# Fitting a minibinder to the RNA-binding protein EIZ39_09855

This site poses a problem of mixed chemistry. Isoleucine, valine and glycine form a largely nonpolar patch with exposed backbone, while lysines, glutamines and a glutamate lie around it. A binder has to cover the patch without stranding polar groups away from water. The target was the Bacillota RNA-binding protein EIZ39_09855, possibly just one domain of it, and the binder was a helical miniprotein of 94 residues.

Target sequence: MSYEKVKQATQLTIGMKQTLKAVEQGMVKEVFVAKDADPKVTGKIALLCKEKNIPVEIVDSMKQLGKACGIEVGAATAAILIHE

Starting binder: SQHLQLEGYSEEERRKINRILRRLLFYYDRIEELKEELREEGYHHRELRKELRKIKRAIKKVFRRHPKHVEIIKEEAEKSDDEDQKDLIHYLYN

Folding the sequences together gives this model.
Amino acid sequence: MSYEKVKQATQLTIGMKQTLKAVEQGMVKEVFVAKDADPKVTGKIALLCKEKNIPVEIVDSMKQLGKACGIEVGAATAAILIHE
Amino acid sequence: SQHLQLEGYSEEERRKINRILRRLLFYYDRIEELKEELREEGYHHRELRKELRKIKRAIKKVFRRHPKHVEIIKEEAEKSDDEDQKDLIHYLYN
């Protein structure tokens, strides 16, 4: 049901830059990382989330994550924000 | 920030506008990432260029399908001091 969480989220970041910024700011409830994404890209997010005790869920593909985010291209990562 | 306050819009309209904002911010972030990769990788120009074209087509589709929402984003982001929204405005007007 991972993709359904993303589809239903009202407060979401898409992509590496915005997700990293949100995690650093302490605004993230959960991070999603695509299994087929470049580990060089996703390793930074995984390390930071471990440091901050933020759950990370691995999802099947960038294509499916992008679709769940409502975009026309693949996404390596996305985050659901703490609802405020 | 990938969020606009959008005073005077219904909750449904605010959600739709902010979804479009998130898409545009992501797309322009990806363009800048791909440009940097092209500078570094040289050898993979064809695949990186293909991805860059894909992103640019996705942006054109947003402008074509949601012109009113793009105009709202332009107007509301101009009021913002958010650095990402200021960067986005530069792309949207150029």

All structures and effects described here came from computation, and none was measured by experiment. Each mutant was built on the running best and compared with it.

## Helix 1 and the nonpolar patch

With Arg22→Leu/Lys61→Val in place, the binder was predicted to match the starting design. In the binder's first helix, Arg22 had rested on target Leu12, whereas leucine only grazed Leu12 and Ile14. In its second helix, valine gave up the salt bridge from Lys61 to target Glu72. Small gains elsewhere, including a hydrogen bond from binder Arg19 to the backbone of target Ala9, may have offset this. Neither swap was kept.

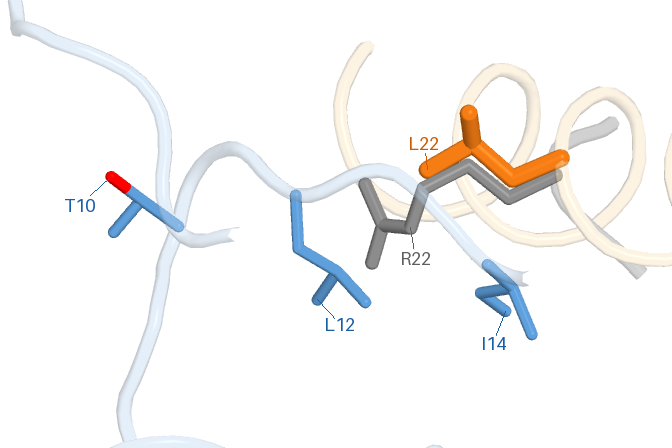
Arg22→Leu near target Thr10, Leu12 and Ile14, with the old side chain in gray, the new one in orange and target residues in blue. These views use one predicted model apiece and draw its polar contacts as dashes; the discussion ignores those that don't recur across predictions.

Introduced into the starting design, Phe26→Asn produced a large loss in predicted binding. The phenyl ring had sat in the middle of the patch, against target Ile14, Gly15, Ile71, Val73 and Ala75. With asparagine, the binder could no longer be placed reliably on the target. A small amide probably covered too little of this surface, and it would also be costly to pull out of water.

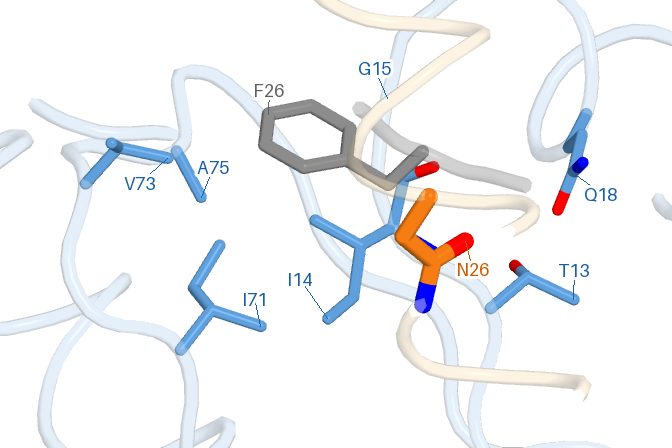
Phe26→Asn among target Ile14, Gly15, Ile71, Val73 and Ala75.

Tyr27→His on the binder sent predicted binding far below that of the running best. Tyrosine had lain against target Ile71 and Val73 and hydrogen-bonded to the backbone of Glu72. Histidine lost that bond and only brushed the two nonpolar side chains. Although still aromatic, it is shorter and more polar, and it apparently could not fill the same space.

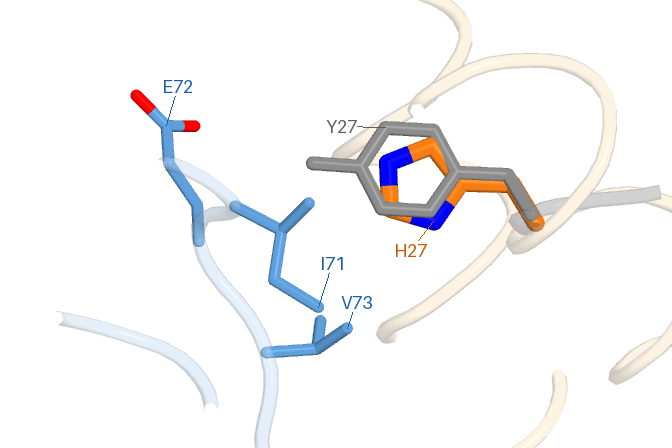
Tyr27→His beside target Ile71, Glu72 and Val73.

Where Phe26→Thr was made, the binder's predicted affinity fell steeply. Again no dependable bound arrangement remained once the ring was taken from between target Ile14 and Ile71. Threonine has a methyl group, but it branches close to the backbone and has little reach. Together with asparagine, it suggested that this position needed a broad side chain.

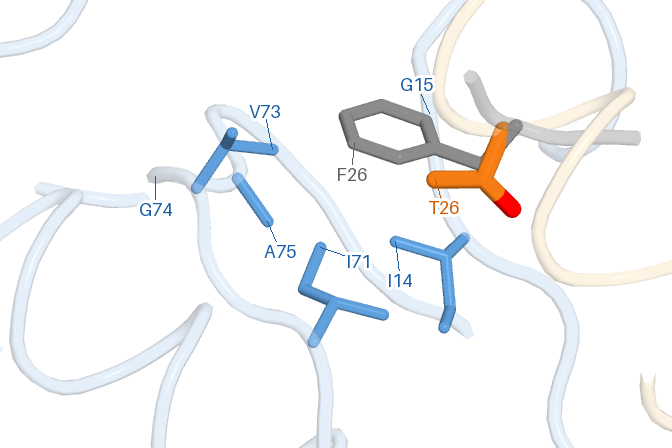
Phe26→Thr facing target Ile14, Gly15, Ile71 and Val73.

With Arg23→Ile, the mutant was predicted to outperform the starting design, and it became the running best. Both side chains packed against target Ile71, but isoleucine did so without bringing a charge to the edge of the patch, which plausibly helped. One helical turn away, binder Arg19 gained contact with target Leu12 and a hydrogen bond to the backbone of Cys69. Binder Gln2 also formed a hydrogen bond to target Gln18.

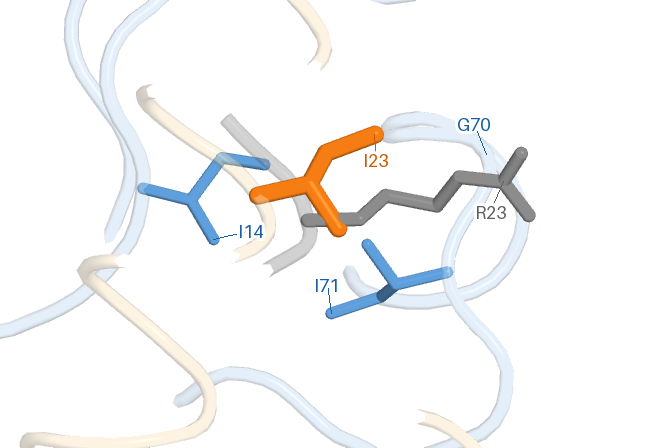
Arg23→Ile next to target Ile14, Gly70 and Ile71.

Introduced into this new running best, Ile23→Val produced no net change in computed binding. Valine is one carbon smaller but still packed against target Ile71, so the extra carbon seemed to matter little. Isoleucine stayed.

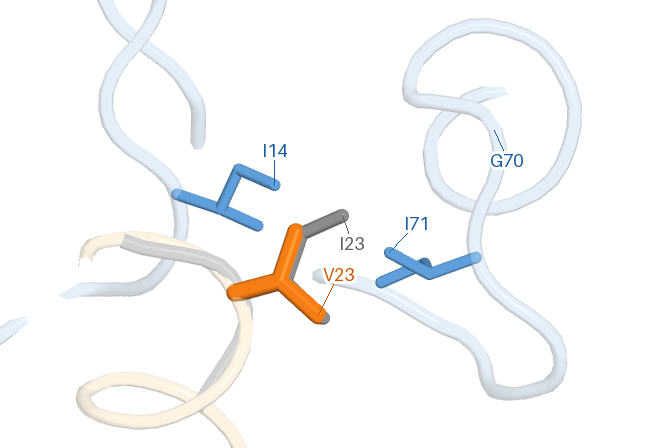
Ile23→Val next to target Ile14, Gly70 and Ile71.

Phe26→Tyr on the binder left predicted binding flat. The ring still covered target Ile14, Gly15, Ile71 and Ala75, and the new side chain hydrogen-bonded to the backbone of Gly74. Against that, its contact with Val73 disappeared, as did those between binder Gln2 and target Gln18. The ring seemed to be the essential feature, with a hydroxyl tolerated where a backbone partner was available. Phenylalanine was retained.

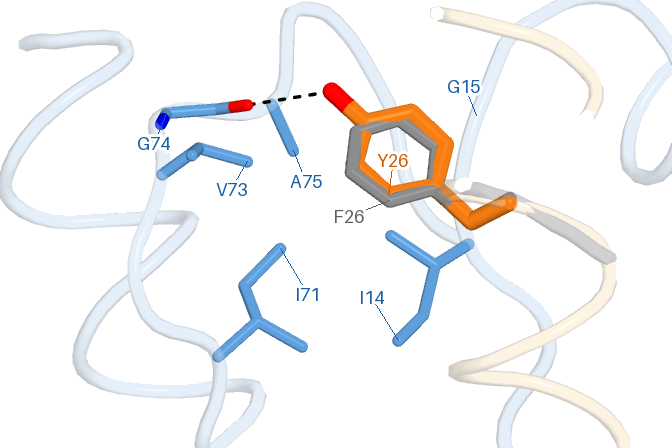
Phe26→Tyr among target Ile14, Gly15, Ile71, Val73, Gly74 and Ala75.

Where Ile23→Leu was made, modelled affinity was preserved. Leucine only skimmed target Ile14 and Ile71, and binder Tyr27 lost its contact with Ile71 and its bond to the Glu72 backbone. These losses would suggest a penalty, so the contacts did not explain the tie well. With three aliphatic residues performing alike, being nonpolar probably counted for more here than exact shape. The swap was not adopted.

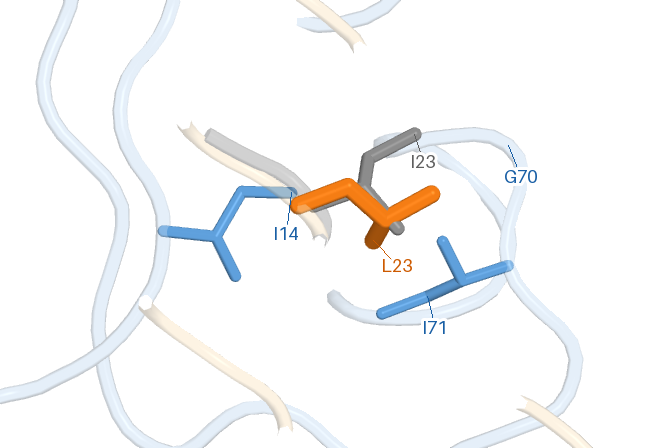
Ile23→Leu next to target Ile14, Gly70 and Ile71.

## The target's strand and the binder's N-terminus

With Arg14→Gln/Arg22→Gln, the binder was predicted to surpass the running best, and both swaps were carried forward. Binder position 14 had no lasting contact with the target before or after. Arg22 had by then been hydrogen-bonding to target Gln11 and leaning on Thr13, whereas glutamine packed against Leu12 and Ile14.

The binder's N-terminus also rearranged. Its His3 gained contact with target Gln11 and a hydrogen bond to the Leu12 backbone, while its Gln2 traded bonds to target Thr13 and Gln18 for packing on Ala22. Shedding positive charge may have suited a site bordered by lysines, but neither swap was tested alone, so neither could be given the credit.

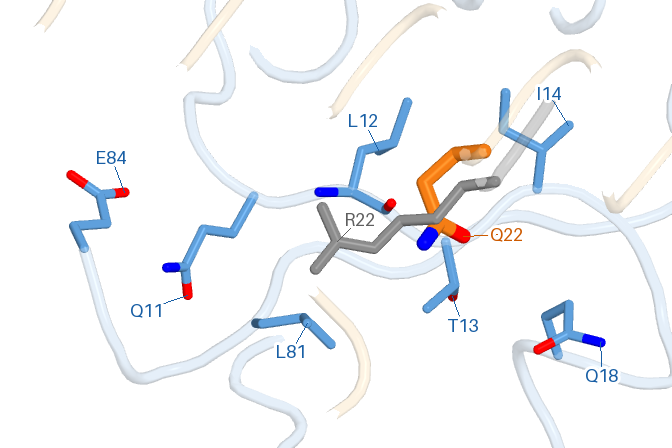
Arg22→Gln beside target Gln11, Leu12, Thr13 and Ile14.

Introduced into the running best, Pro67→Arg made no net difference to predicted binding. This position, in the binder's third helix, did not engage the target with either side chain. Binder His3 lost its hold on target Leu12 without evident cost, and proline remained.

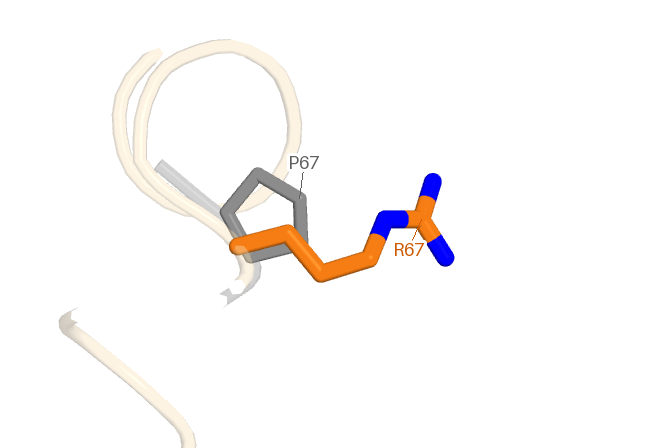
Pro67→Arg, with no target residue close enough to be drawn.

Gln2→Met on the binder kept computed binding level with the running best. In the N-terminal loop, glutamine had packed against target Ala22, Met27 and Leu81 and hydrogen-bonded to Gln25. Methionine kept the packing and extended it to Gln18 and Lys21, but lost the hydrogen bond. The exchange appeared to be an even one, and it was not kept.

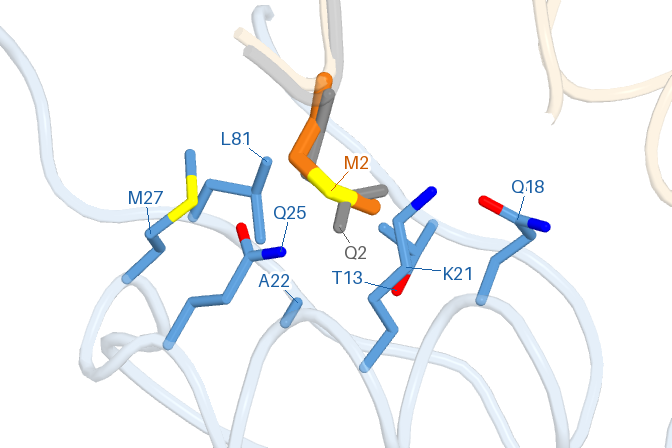
Gln2→Met near target Gln18, Lys21, Ala22, Gln25, Met27 and Leu81.

Where Gln2→Pro was made, the binder's expected affinity held steady. Proline touched target Thr13, Met27 and Leu81, giving up Ala22 and the bond to Gln25, while binder His3 lost its packing on target Leu12. Since such different residues served equally well, this end of the chain probably had several comparable ways to settle. Glutamine stayed.

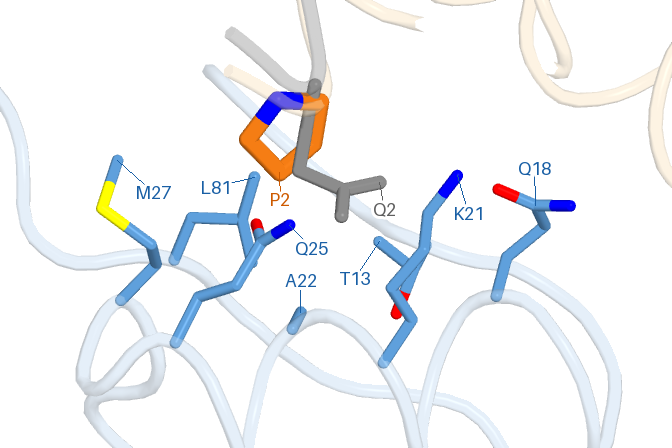
Gln2→Pro near target Thr13, Ala22, Gln25, Met27 and Leu81.

## Charged residues around the patch

With Asp29→Leu/Lys61→Asn, the mutant was predicted to equal the running best. Binder Asp29 had formed a salt bridge with target Lys17 and a hydrogen bond with Gln18, and leucine simply packed against both. At binder position 61, a hydrogen bond replaced the salt bridge to target Glu72. Exposed ion pairs often contribute little because water competes for both partners, which may explain why their removal was tolerated. Neither swap was carried forward.

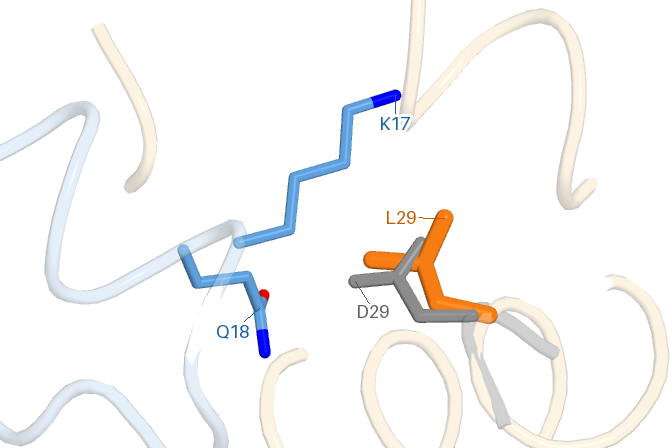
Asp29→Leu beside target Lys17 and Gln18.

Introduced into the running best, Glu51→Asp produced a gain in predicted binding, and this mutant took its place. In the binder's second helix, glutamate had just grazed target Val73, while the shorter aspartate made no persistent contact. Elsewhere, binder Gln2 regained hydrogen bonds to target Gln18, and binder Gln22 lost contact with target Leu12. Drawing a carboxylate back from a nonpolar side chain may have helped, although the contacts offered no clear explanation.

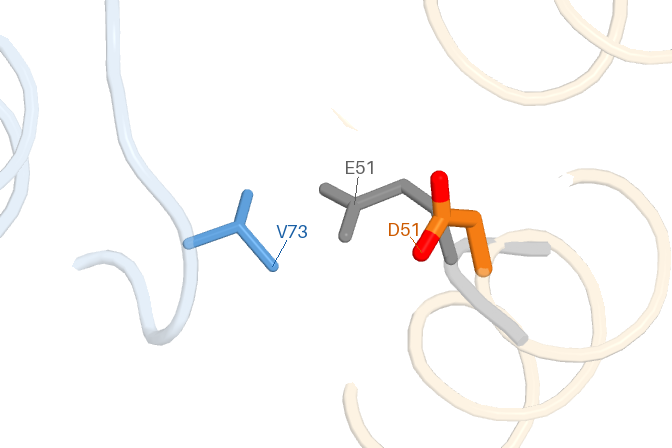
Glu51→Asp near target Val73.

Asp29→Asn/Lys61→Arg on the binder left modelled binding unchanged. Asparagine still lay against target Lys17 but lost the salt bridge to it and the hydrogen bond to Gln18. Arginine reproduced lysine's packing and salt bridge with target Glu72, and binder Ala58 also came into contact with that residue. The pair was set aside.

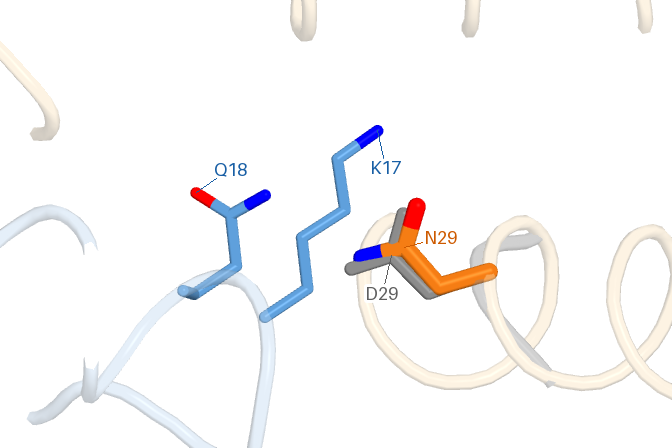
Asp29→Asn, from the double mutant, beside target Lys17 and Gln18.

Where Asp29→Asn was made alone, predicted affinity was again maintained. The contact with target Lys17 was reduced to packing as before, and both this position and binder Gln2 lost a side-chain hydrogen bond to target Gln18. The charge at position 29 therefore appeared dispensable even without help from a second swap. With nothing gained, aspartate stayed.

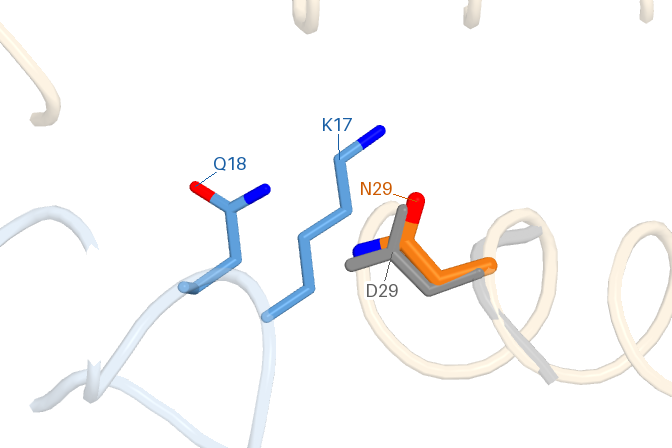
Asp29→Asn as a single swap beside target Lys17 and Gln18.

With Asp84→Glu, the mutant was predicted to bind less well than the running best and was dropped. From the binder's fourth helix, either acid formed salt bridges with target Lys17 and Lys21 and a hydrogen bond with Gln18. The differences lay elsewhere: binder Asp82 lost its salt bridge to target Lys21, binder Leu25 left target Gln18, and binder His3 lost its packing on target Leu12. A new contact between binder Ala58 and target Glu72 evidently did not compensate. The longer side chain may have kept its own partners at the expense of its neighbours' fit.

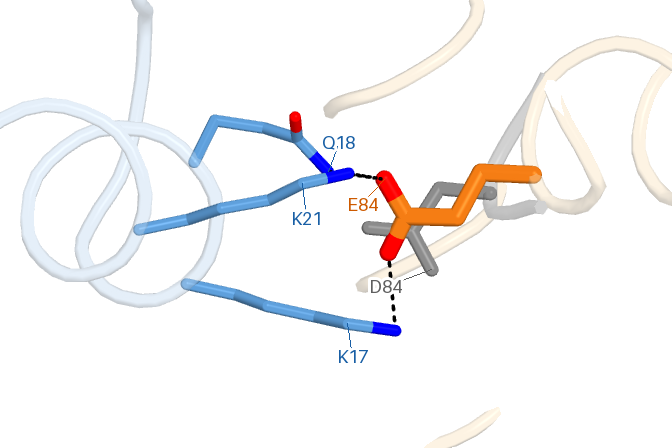
Asp84→Glu beside target Lys17, Gln18 and Lys21.

## The whole interface

The best design overall carried Arg14→Gln/Arg22→Gln/Arg23→Ile/Glu51→Asp. It was predicted to bind far better than the starting design, and its interface was modelled with confidence.

Final binder: SQHLQLEGYSEEEQRKINRILQILLFYYDRIEELKEELREEGYHHRELRKDLRKIKRAIKKVFRRHPKHVEIIKEEAEKSDDEDQKDLIHYLYN

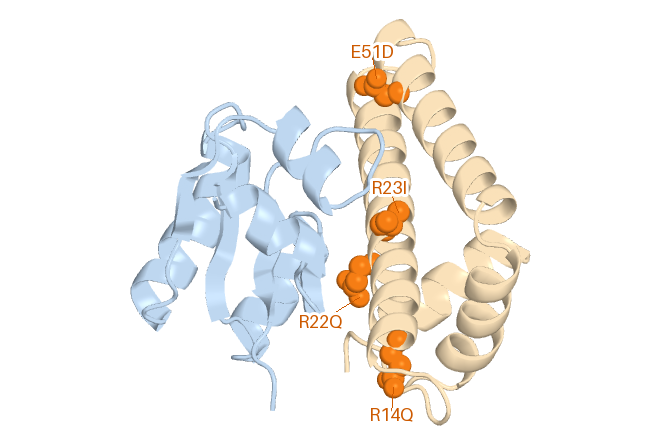
The whole final complex, with the target in pale blue, the binder in pale orange and the side chains that differ from the start as orange spheres.

## What this target wants from a binder

The predictions favored an aromatic centre on the binder's first helix. Position 26 needed a ring, phenylalanine or tyrosine, over target Ile14, Gly15 and Ile71. Position 27 did far better with tyrosine than histidine, reaching target Ile71 and the Glu72 backbone. Beside them, position 23 preferred an aliphatic side chain to arginine, with isoleucine, valine and leucine about equal.

Around that centre, the models favored glutamines at binder positions 14 and 22 as a pair, and the shorter acid, aspartate, at both 51 and 84, the latter facing target Lys17 and Lys21. Binder Arg19 bonded to the target's backbone, and binder Lys54 and Ile55 covered target Val73, though none of these was varied. Binder positions 2, 29, 61 and 67 tolerated the alternatives tried.

Above all, the predictions argued against small polar residues at binder position 26 and histidine at 27. They also disfavored arginine at 23 and a longer acid at 84, even one that kept all of aspartate's own interactions.